# Side-chain substitutions in a minibinder against an outer-membrane lipoprotein carrier protein

The target, from a BD1-7 clade bacterium: MYMSSASKLFVFASVSLATTVVHAGSTLKDLESTLGSYKSLESNFSQTTIGTDANVLQTLTGVIKMQKPGQLRWAAEDPFPQLIVSDGKTIWQYDEDLEQVVIQDYQKQIETLNFLQLLEKPTLISAQFVLVPDANDKATVTNTENGNSYRLAAADPASPIKKVSFTFSGDTLTSASFTDSLKQVTHIAFTNMTLNKPIDKTEFKFEIPDGVDVIHQQ

The 90-residue starting minibinder: SPTRERVRSLLVRFVRAAGPDAERILEQHIGKPAAVRLSGAIAAQARGDARAVEDSIDRYLDGLTEEKREKFLAQLLSNRPFLDIVRRAR

Computed backbone of the complex, before any changes:
Amino acid sequence: MYMSSASKLFVFASVSLATTVVHAGSTLKDLESTLGSYKSLESNFSQTTIGTDANVLQTLTGVIKMQKPGQLRWAAEDPFPQLIVSDGKTIWQYDEDLEQVVIQDYQKQIETLNFLQLLEKPTLISAQFVLVPDANDKATVTNTENGNSYRLAAADPASPIKKVSFTFSGDTLTSASFTDSLKQVTHIAFTNMTLNKPIDKTEFKFEIPDGVDVIHQQ
Amino acid sequence: SPTRERVRSLLVRFVRAAGPDAERILEQHIGKPAAVRLSGAIAAQARGDARAVEDSIDRYLDGLTEEKREKFLAQLLSNRPFLDIVRRAR
Repeated sequence: MYMSSASKLFVFASVSLATTVVHAGSTLKDLESTLGSYKSLESNFSQTTIGTDANVLQTLTGVIKMQKPGQLRWAAEDPFPQLIVSDGKTIWQYDEDLEQVVIQDYQKQIETLNFLQLLEKPTLISAQFVLVPDANDKATVTNTENGNSYRLAAADPASPIKKVSFTFSGDTLTSASFTDSLKQVTHIAFTNMTLNKPIDKTEFKFEIPDGVDVIHQQ
Repeated sequence: SPTRERVRSLLVRFVRAAGPDAERILEQHIGKPAAVRLSGAIAAQARGDARAVEDSIDRYLDGLTEEKREKFLAQLLSNRPFLDIVRRAR
């Protein structure tokens, strides 16, 4: 009987094939979907820069608050205060010790690829990066009971970010790293992360202190 | 001033070592204001104009009070990613 129960199972094979395609294609899409689900994010961070000989060069710590679209507060305290604020229209980048602030249109700033922009607009990840097989088994995602780790390389050799990685516990981002064109690696660890709780718009305002040198970047 | 000359030396060496990446790297490790203020020196380095590199850095530093120069020096000397690049010069 050529129309046996095996012929009816092709329906299940179609589902399996769709599952296989979703798994293979969805690894990068899973990353983008998870980061895209972050409508707001608030976390402590620890940023460690590593030199070409694997030595730790510096660790700095601070707080990040992000609310899509375009609202950002990035505040580093140690070793020196640095503050980035965006309300979605204007971005302020303030050096407290030098009493200087750069003011720029948000849309102009986002024309330059940087790591924070990958969090803001995760579709840039698949637009500019590809999954990188590891040296051992070609796996580009390391799955654990606690979450996934993704390793990516820039498609364009001229990219200012050469490599990037993201590590999750469940759907929660726990760390990321990126390699610059001078081969320094920046690793960012996130702690006390709160996702999708609305953040008051006053967190994304900046009032220029008296006596600050104002630099308007075109 | 000794502070001014130390900052000047660090910045000249950094701009030379970082080359076309200097503005991005300054922004990442030091801050956007310094990166923008030093953009003239970075552009001069890109065209090979060593005198203009120094002149542009001198104009920036001359616009800072001695107190701000001291804070900037402390910032640069505590910034090991910046110093790692400075040490690659020569």

The binder's helices lie across target strands and loops. The site combines nonpolar residues (Leu57, Phe80, Leu98, Val102, Leu182, Ile215), glutamines (Gln93, Gln100, Gln184) and acidic residues (Asp95, Asp97, Glu99, Asp213).

All structures and binding outcomes here are computed, not measured. Each trial alters the incumbent, the best design so far, and is compared with it.

## 1. Lys32Glu

Binder Lys32, in helix 3, lies against target Gln93 and Val102 and hydrogen-bonds to Gln217. In the Lys32Glu variant, predicted recognition of the target is far poorer. No reliable binding arrangement emerges, possibly because the shorter, negative side chain suits this partly acidic site badly. The starting design stays.

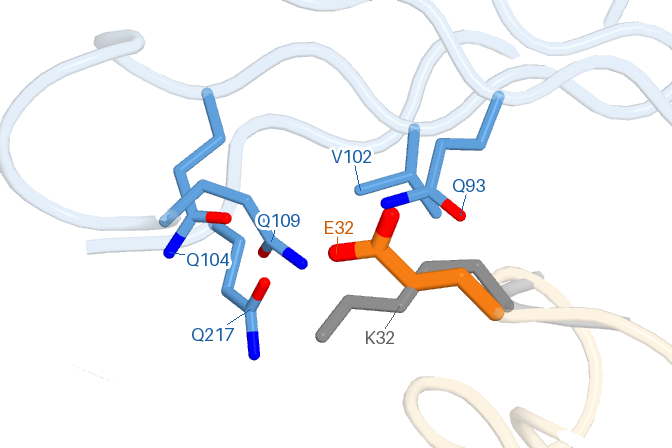
Lys32Glu, overlaid on the earlier pose near target Gln93, Val102 and Gln217, with the old side chain gray, the new one orange and target residues blue. Only one of the repeated predictions is pictured each time, with dashes for its possible hydrogen bonds; only those that persist from model to model count as bonds in the text.

## 2. Phe72His

Binder Phe72, in helix 5, rests on target Leu98. Phe72His yields a much looser predicted binder and is dropped. The complex cannot be modelled with confidence; a smaller, polar ring is probably a poor partner for leucine.

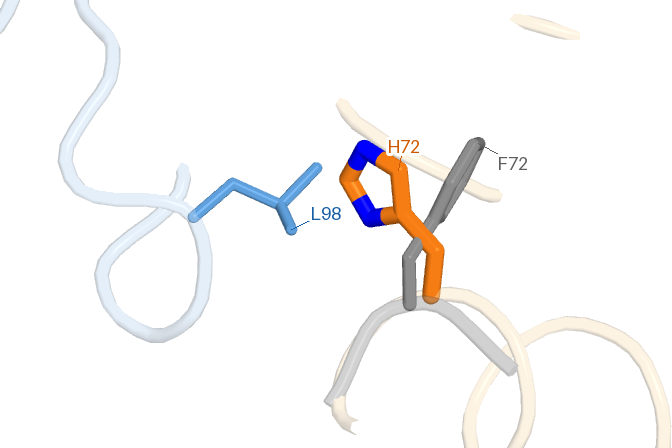
Phe72His, overlaid on the earlier pose beside target Leu98.

## 3. Pro81Leu

Binder Pro81, in helix 6, touches target Thr49, Leu57 and Gln58, and its backbone hydrogen-bonds to Gln184. The predicted grip of the Pro81Leu variant tightens, making it the incumbent.

The leucine packs against target Leu57 and Gln184. Binder His29 gains a backbone hydrogen bond to target Gln58, while binder Asp21, Arg24 and Gln28 lose contacts with target Ser181, Pro160 and Phe178, respectively. Leucine's longer nonpolar reach may explain the gain, although the wider rearrangement could contribute.

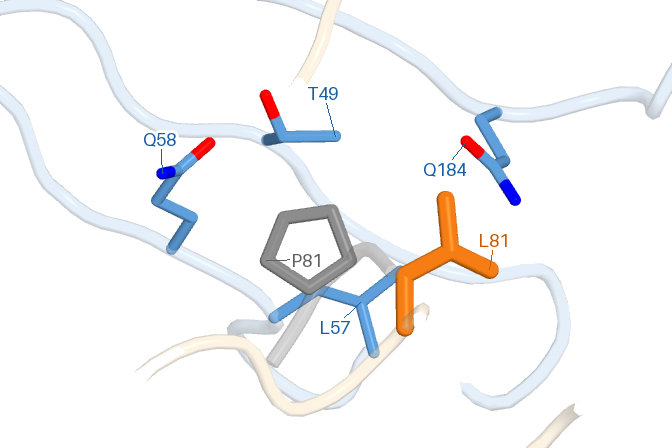
Pro81Leu with target Thr49, Leu57, Gln58 and Gln184.

## 4. Lys32Glu with Leu81 present

In the new incumbent, binder Lys32 still touches target Gln93 and Val102. Lys32Glu is predicted to make this binder stick far less tightly, so lysine stays. Glutamate keeps both contacts and hydrogen-bonds to target Gln104, while binder Pro33 loses touch with target Asp95. With its own packing partners preserved, the reversed charge is a plausible cause.

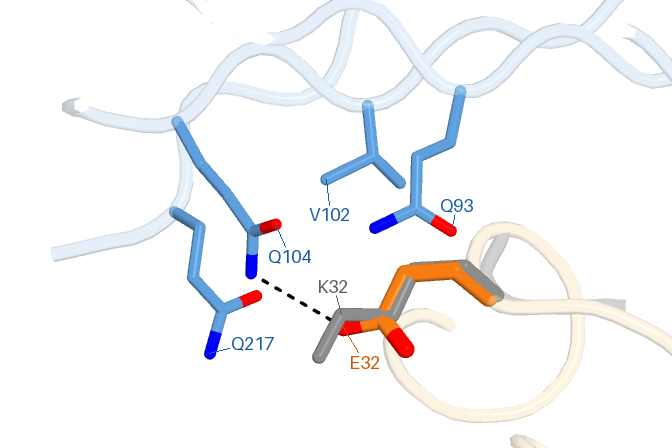
Lys32Glu with target Gln93, Val102, Gln104 and Gln217.

## 5. Leu81Val

Binder Leu81 contacts target Leu57 and Gln184. In the Leu81Val variant, computed recognition is poorer, and leucine is retained. Valine reaches Leu57 but not Gln184. Like proline, it is compact, which suggests that this position rewards length as well as nonpolar character.

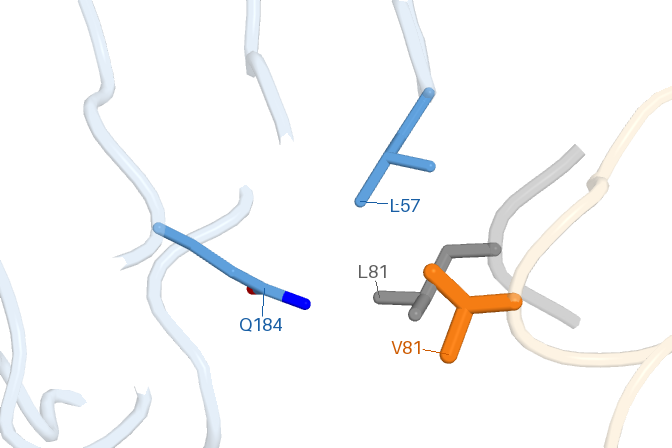
Leu81Val with target Leu57 and Gln184.

## 6. Phe72Tyr

This substitution adds a hydroxyl to the binder ring that meets target Leu98. Phe72Tyr yields a much looser predicted binder and is discarded. No dependable pose is found. Together with the histidine result, this suggests that polar groups are unwelcome on the ring.

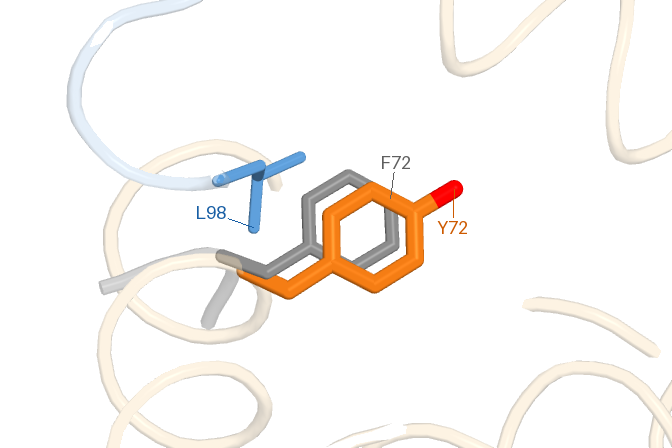
Phe72Tyr beside target Leu98.

## 7. Lys68Arg

Binder Lys68, in helix 5, lies along target Leu98 and Glu99 and forms a salt bridge with the latter. The modelled grip of the Lys68Arg variant loosens, leaving the incumbent in place. Arginine preserves these interactions and adds hydrogen bonds to the target backbone at Leu98 and Gly211. The contacts do not explain the decline.

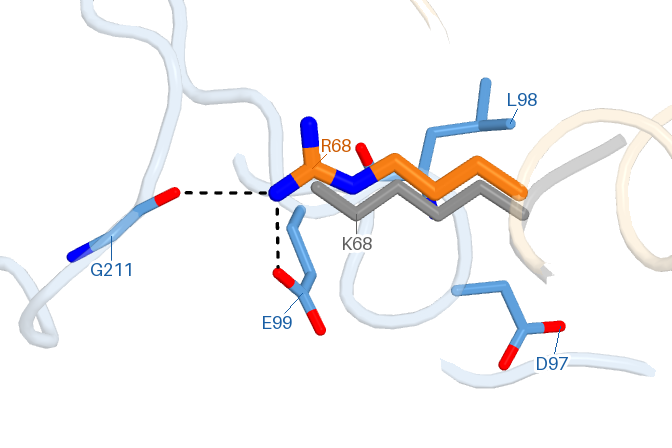
Lys68Arg with target Asp97, Leu98, Glu99 and Gly211.

## 8. Lys68Glu

Here the binder lysine paired with target Glu99 changes to the opposite charge. Put simply, Lys68Glu is expected to make the binder stick far less tightly, and it is not kept. The variant has no trustworthy pose. Glutamate probably replaces the salt bridge with repulsion from Glu99 and nearby Asp97.

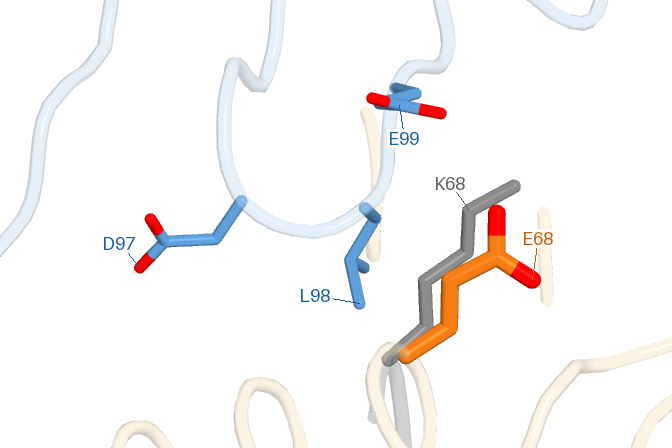
Lys68Glu, overlaid on the earlier pose near target Asp97, Leu98 and Glu99.

## 9. Lys32Phe

An aromatic ring replaces the binder lysine lying on target Gln93 and Val102. In the Lys32Phe variant, predicted recognition is essentially intact, and the incumbent stands. The ring covers both residues and also touches target Gln104. Positive charge thus appears dispensable here, perhaps because phenylalanine supplies nonpolar surface much as lysine's hydrocarbon stem does.

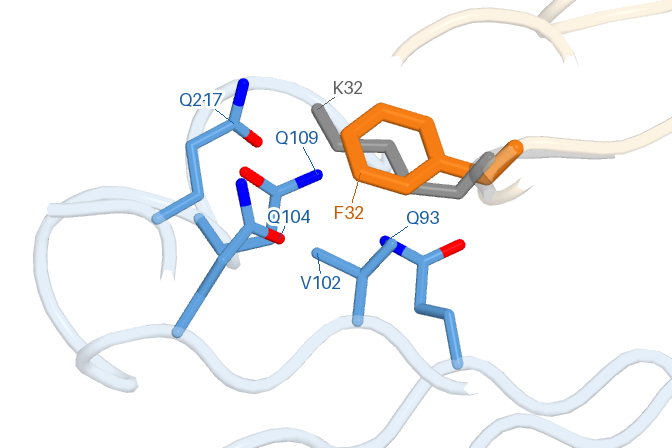
Lys32Phe with target Gln93, Val102 and Gln104.

## 10. Pro33Met

Binder Pro33, in helix 3, sits against target Asp95, Gln100 and Val102. Pro33Met yields a far looser predicted binder, so proline remains. Methionine gives up Asp95 but extends to target Val101, Asp213 and Ile215. This broader contact does not help; proline's compact shape or backbone restraint may matter more.

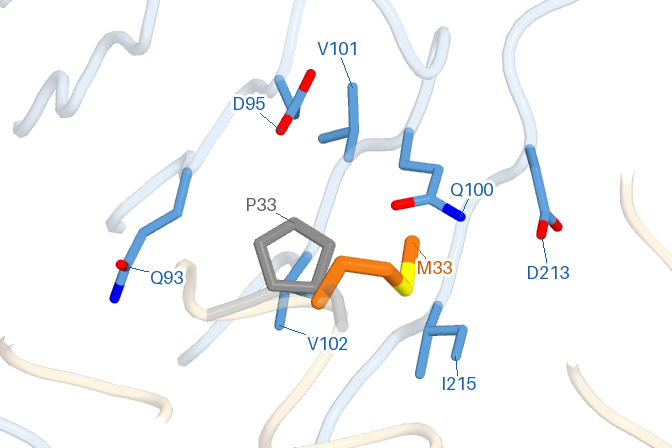
Pro33Met with target Asp95, Gln100, Val101, Val102, Asp213 and Ile215.

## 11. Tyr60Lys

Binder Tyr60, in helix 4, both touches and hydrogen-bonds to target Gln100. The computed grip of the Tyr60Lys variant loosens sharply, and it is set aside. Lysine makes no persistent target contact, and binder Arg37 stops packing on target Ile215. Tyrosine's rigid ring probably positions a hydrogen-bonding group in a way that flexible lysine cannot.

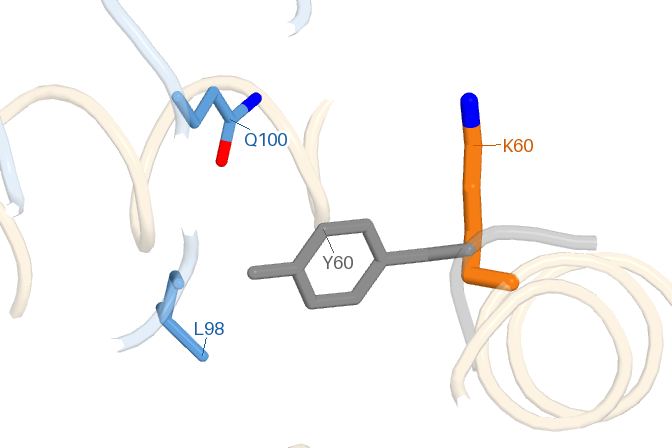
Tyr60Lys with target Leu98 and Gln100.

## 12. Arg80Asn

Binder Arg80, in helix 6, rests against target Leu57, and their backbones share a hydrogen bond. With Arg80Asn, the binder is predicted to stick about as tightly as before, so the incumbent is unchanged. Asparagine retains both interactions, suggesting that the backbone matters more here than arginine's charge or length.

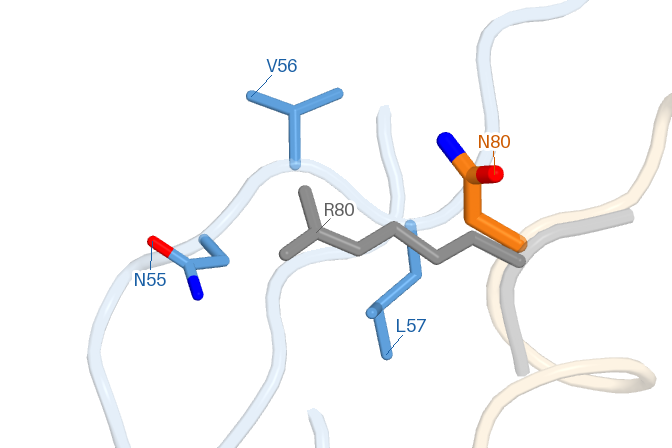
Arg80Asn with target Asn55, Val56 and Leu57.

## 13. Gln75Arg

Binder Gln75, in helix 5, touches target Phe80 and hydrogen-bonds to Asp95. In the Gln75Arg variant, predicted recognition is far better, and it becomes the incumbent.

Arginine keeps the Phe80 contact, reaches target Leu98 and forms a salt bridge with Asp95. Its long stem and charged tip likely suit this meeting of nonpolar and acidic residues. Other contacts shift too: binder His29 trades target Thr49 for Leu57 and hydrogen-bonds to Gln184, while binder Ile30 loses its backbone hydrogen bond to target Gln82.

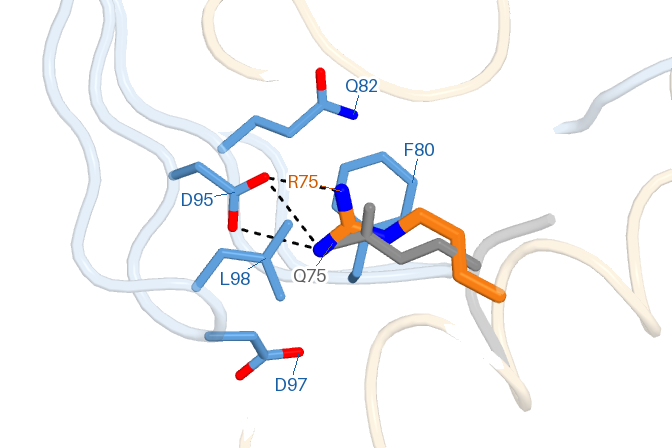
Gln75Arg with target Phe80, Gln82, Asp95, Asp97 and Leu98.

## 14. Lys32Asn

Binder Lys32 now contacts target Gln93 and Val102 and again hydrogen-bonds to Gln217. Lys32Asn yields a much looser predicted binder and is not adopted. Asparagine packs against and hydrogen-bonds to Gln93 but misses Val102 and Gln217; binder Tyr60 also loses its hydrogen bond to target Gln100. Since phenylalanine was tolerated earlier, lost reach and nonpolar surface are likelier causes than lost charge.

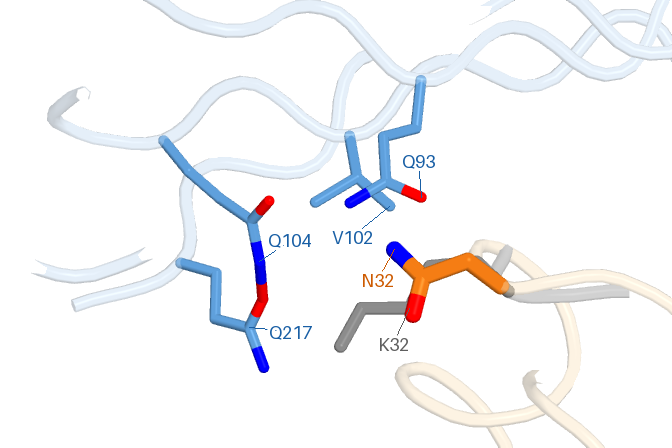
Lys32Asn with target Gln93, Val102, Gln104 and Gln217.

## 15. Phe72Tyr with Arg75 present

Binder Phe72 still meets target Leu98, which binder Arg75 now also touches. The predicted grip of the Phe72Tyr variant loosens, so phenylalanine stays. This time tyrosine is modelled against Leu98, but the hydrogen bond from binder Tyr60 to target Gln100 disappears. The added hydroxyl may disturb the local fit.

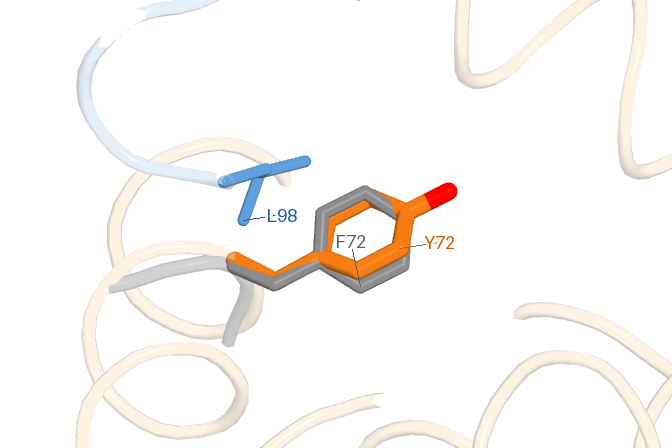
Phe72Tyr next to target Leu98.

## 16. Pro33Trp

A large aromatic side chain replaces the binder proline nestled against target Asp95, Gln100 and Val102. Pro33Trp is predicted to make the binder stick far less tightly and is not carried forward.

Tryptophan hydrogen-bonds to Asp95 and reaches target Leu98 but leaves Val102. Binder His29 and Tyr60 lose their hydrogen bonds to target Gln184 and Gln100, respectively, and new interactions elsewhere do not compensate. As with methionine, added bulk or lost backbone restraint may unsettle the fit.

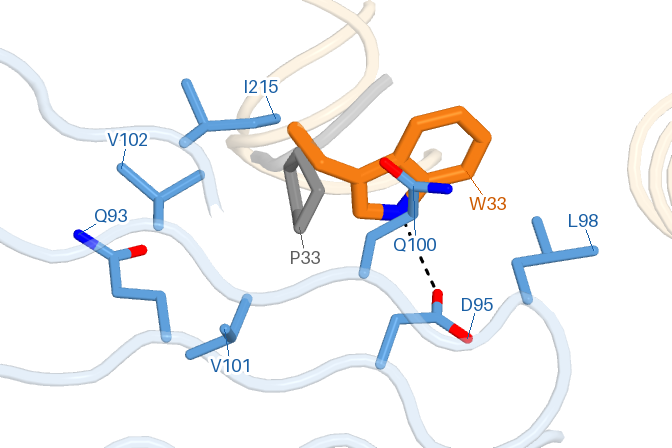
Pro33Trp with target Asp95, Leu98, Gln100 and Val102.

## Final design and target preferences

The best design carries Gln75Arg + Pro81Leu. Its interface is modelled with confidence, and its predicted binding is far better than that of the starting design.

Its sequence: SPTRERVRSLLVRFVRAAGPDAERILEQHIGKPAAVRLSGAIAAQARGDARAVEDSIDRYLDGLTEEKREKFLARLLSNRLFLDIVRRAR

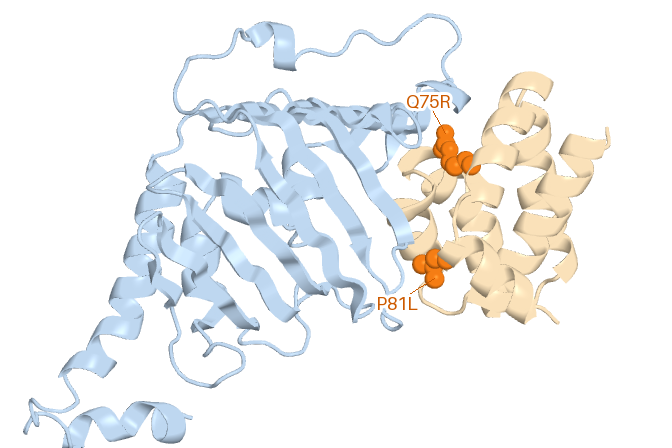
The final complex, with the target pale blue, the binder pale orange and the side chains that differ from the start as orange spheres.

The predictions favor a binder that meets the acidic patch around target Leu98 with both positive charge and nonpolar surface. Binder Arg75 pairs with target Asp95, and binder Lys68 with target Glu99, where arginine does less well and glutamate far less. Binder position 72 favors phenylalanine against Leu98 over either polar ring tried.

Over target Gln93 and Val102, binder position 32 favors a side chain with substantial hydrocarbon surface, either lysine or phenylalanine. Beside target Gln100, the binder does best keeping compact Pro33 and hydrogen-bonding Tyr60. Against target Leu57, binder position 81 favors leucine over proline or valine, although its contact with target Gln184 is absent from the final model. Binder position 80 tolerates asparagine. Binder Arg37 and Lys71 form salt bridges with target Asp213 and Asp97, respectively, but were not varied.

The predictions argue against glutamate at binder positions 32 and 68, asparagine at 32, bulky residues at 33, lysine at 60, and histidine or tyrosine at 72. They also caution against choosing a substitution merely because it adds contacts.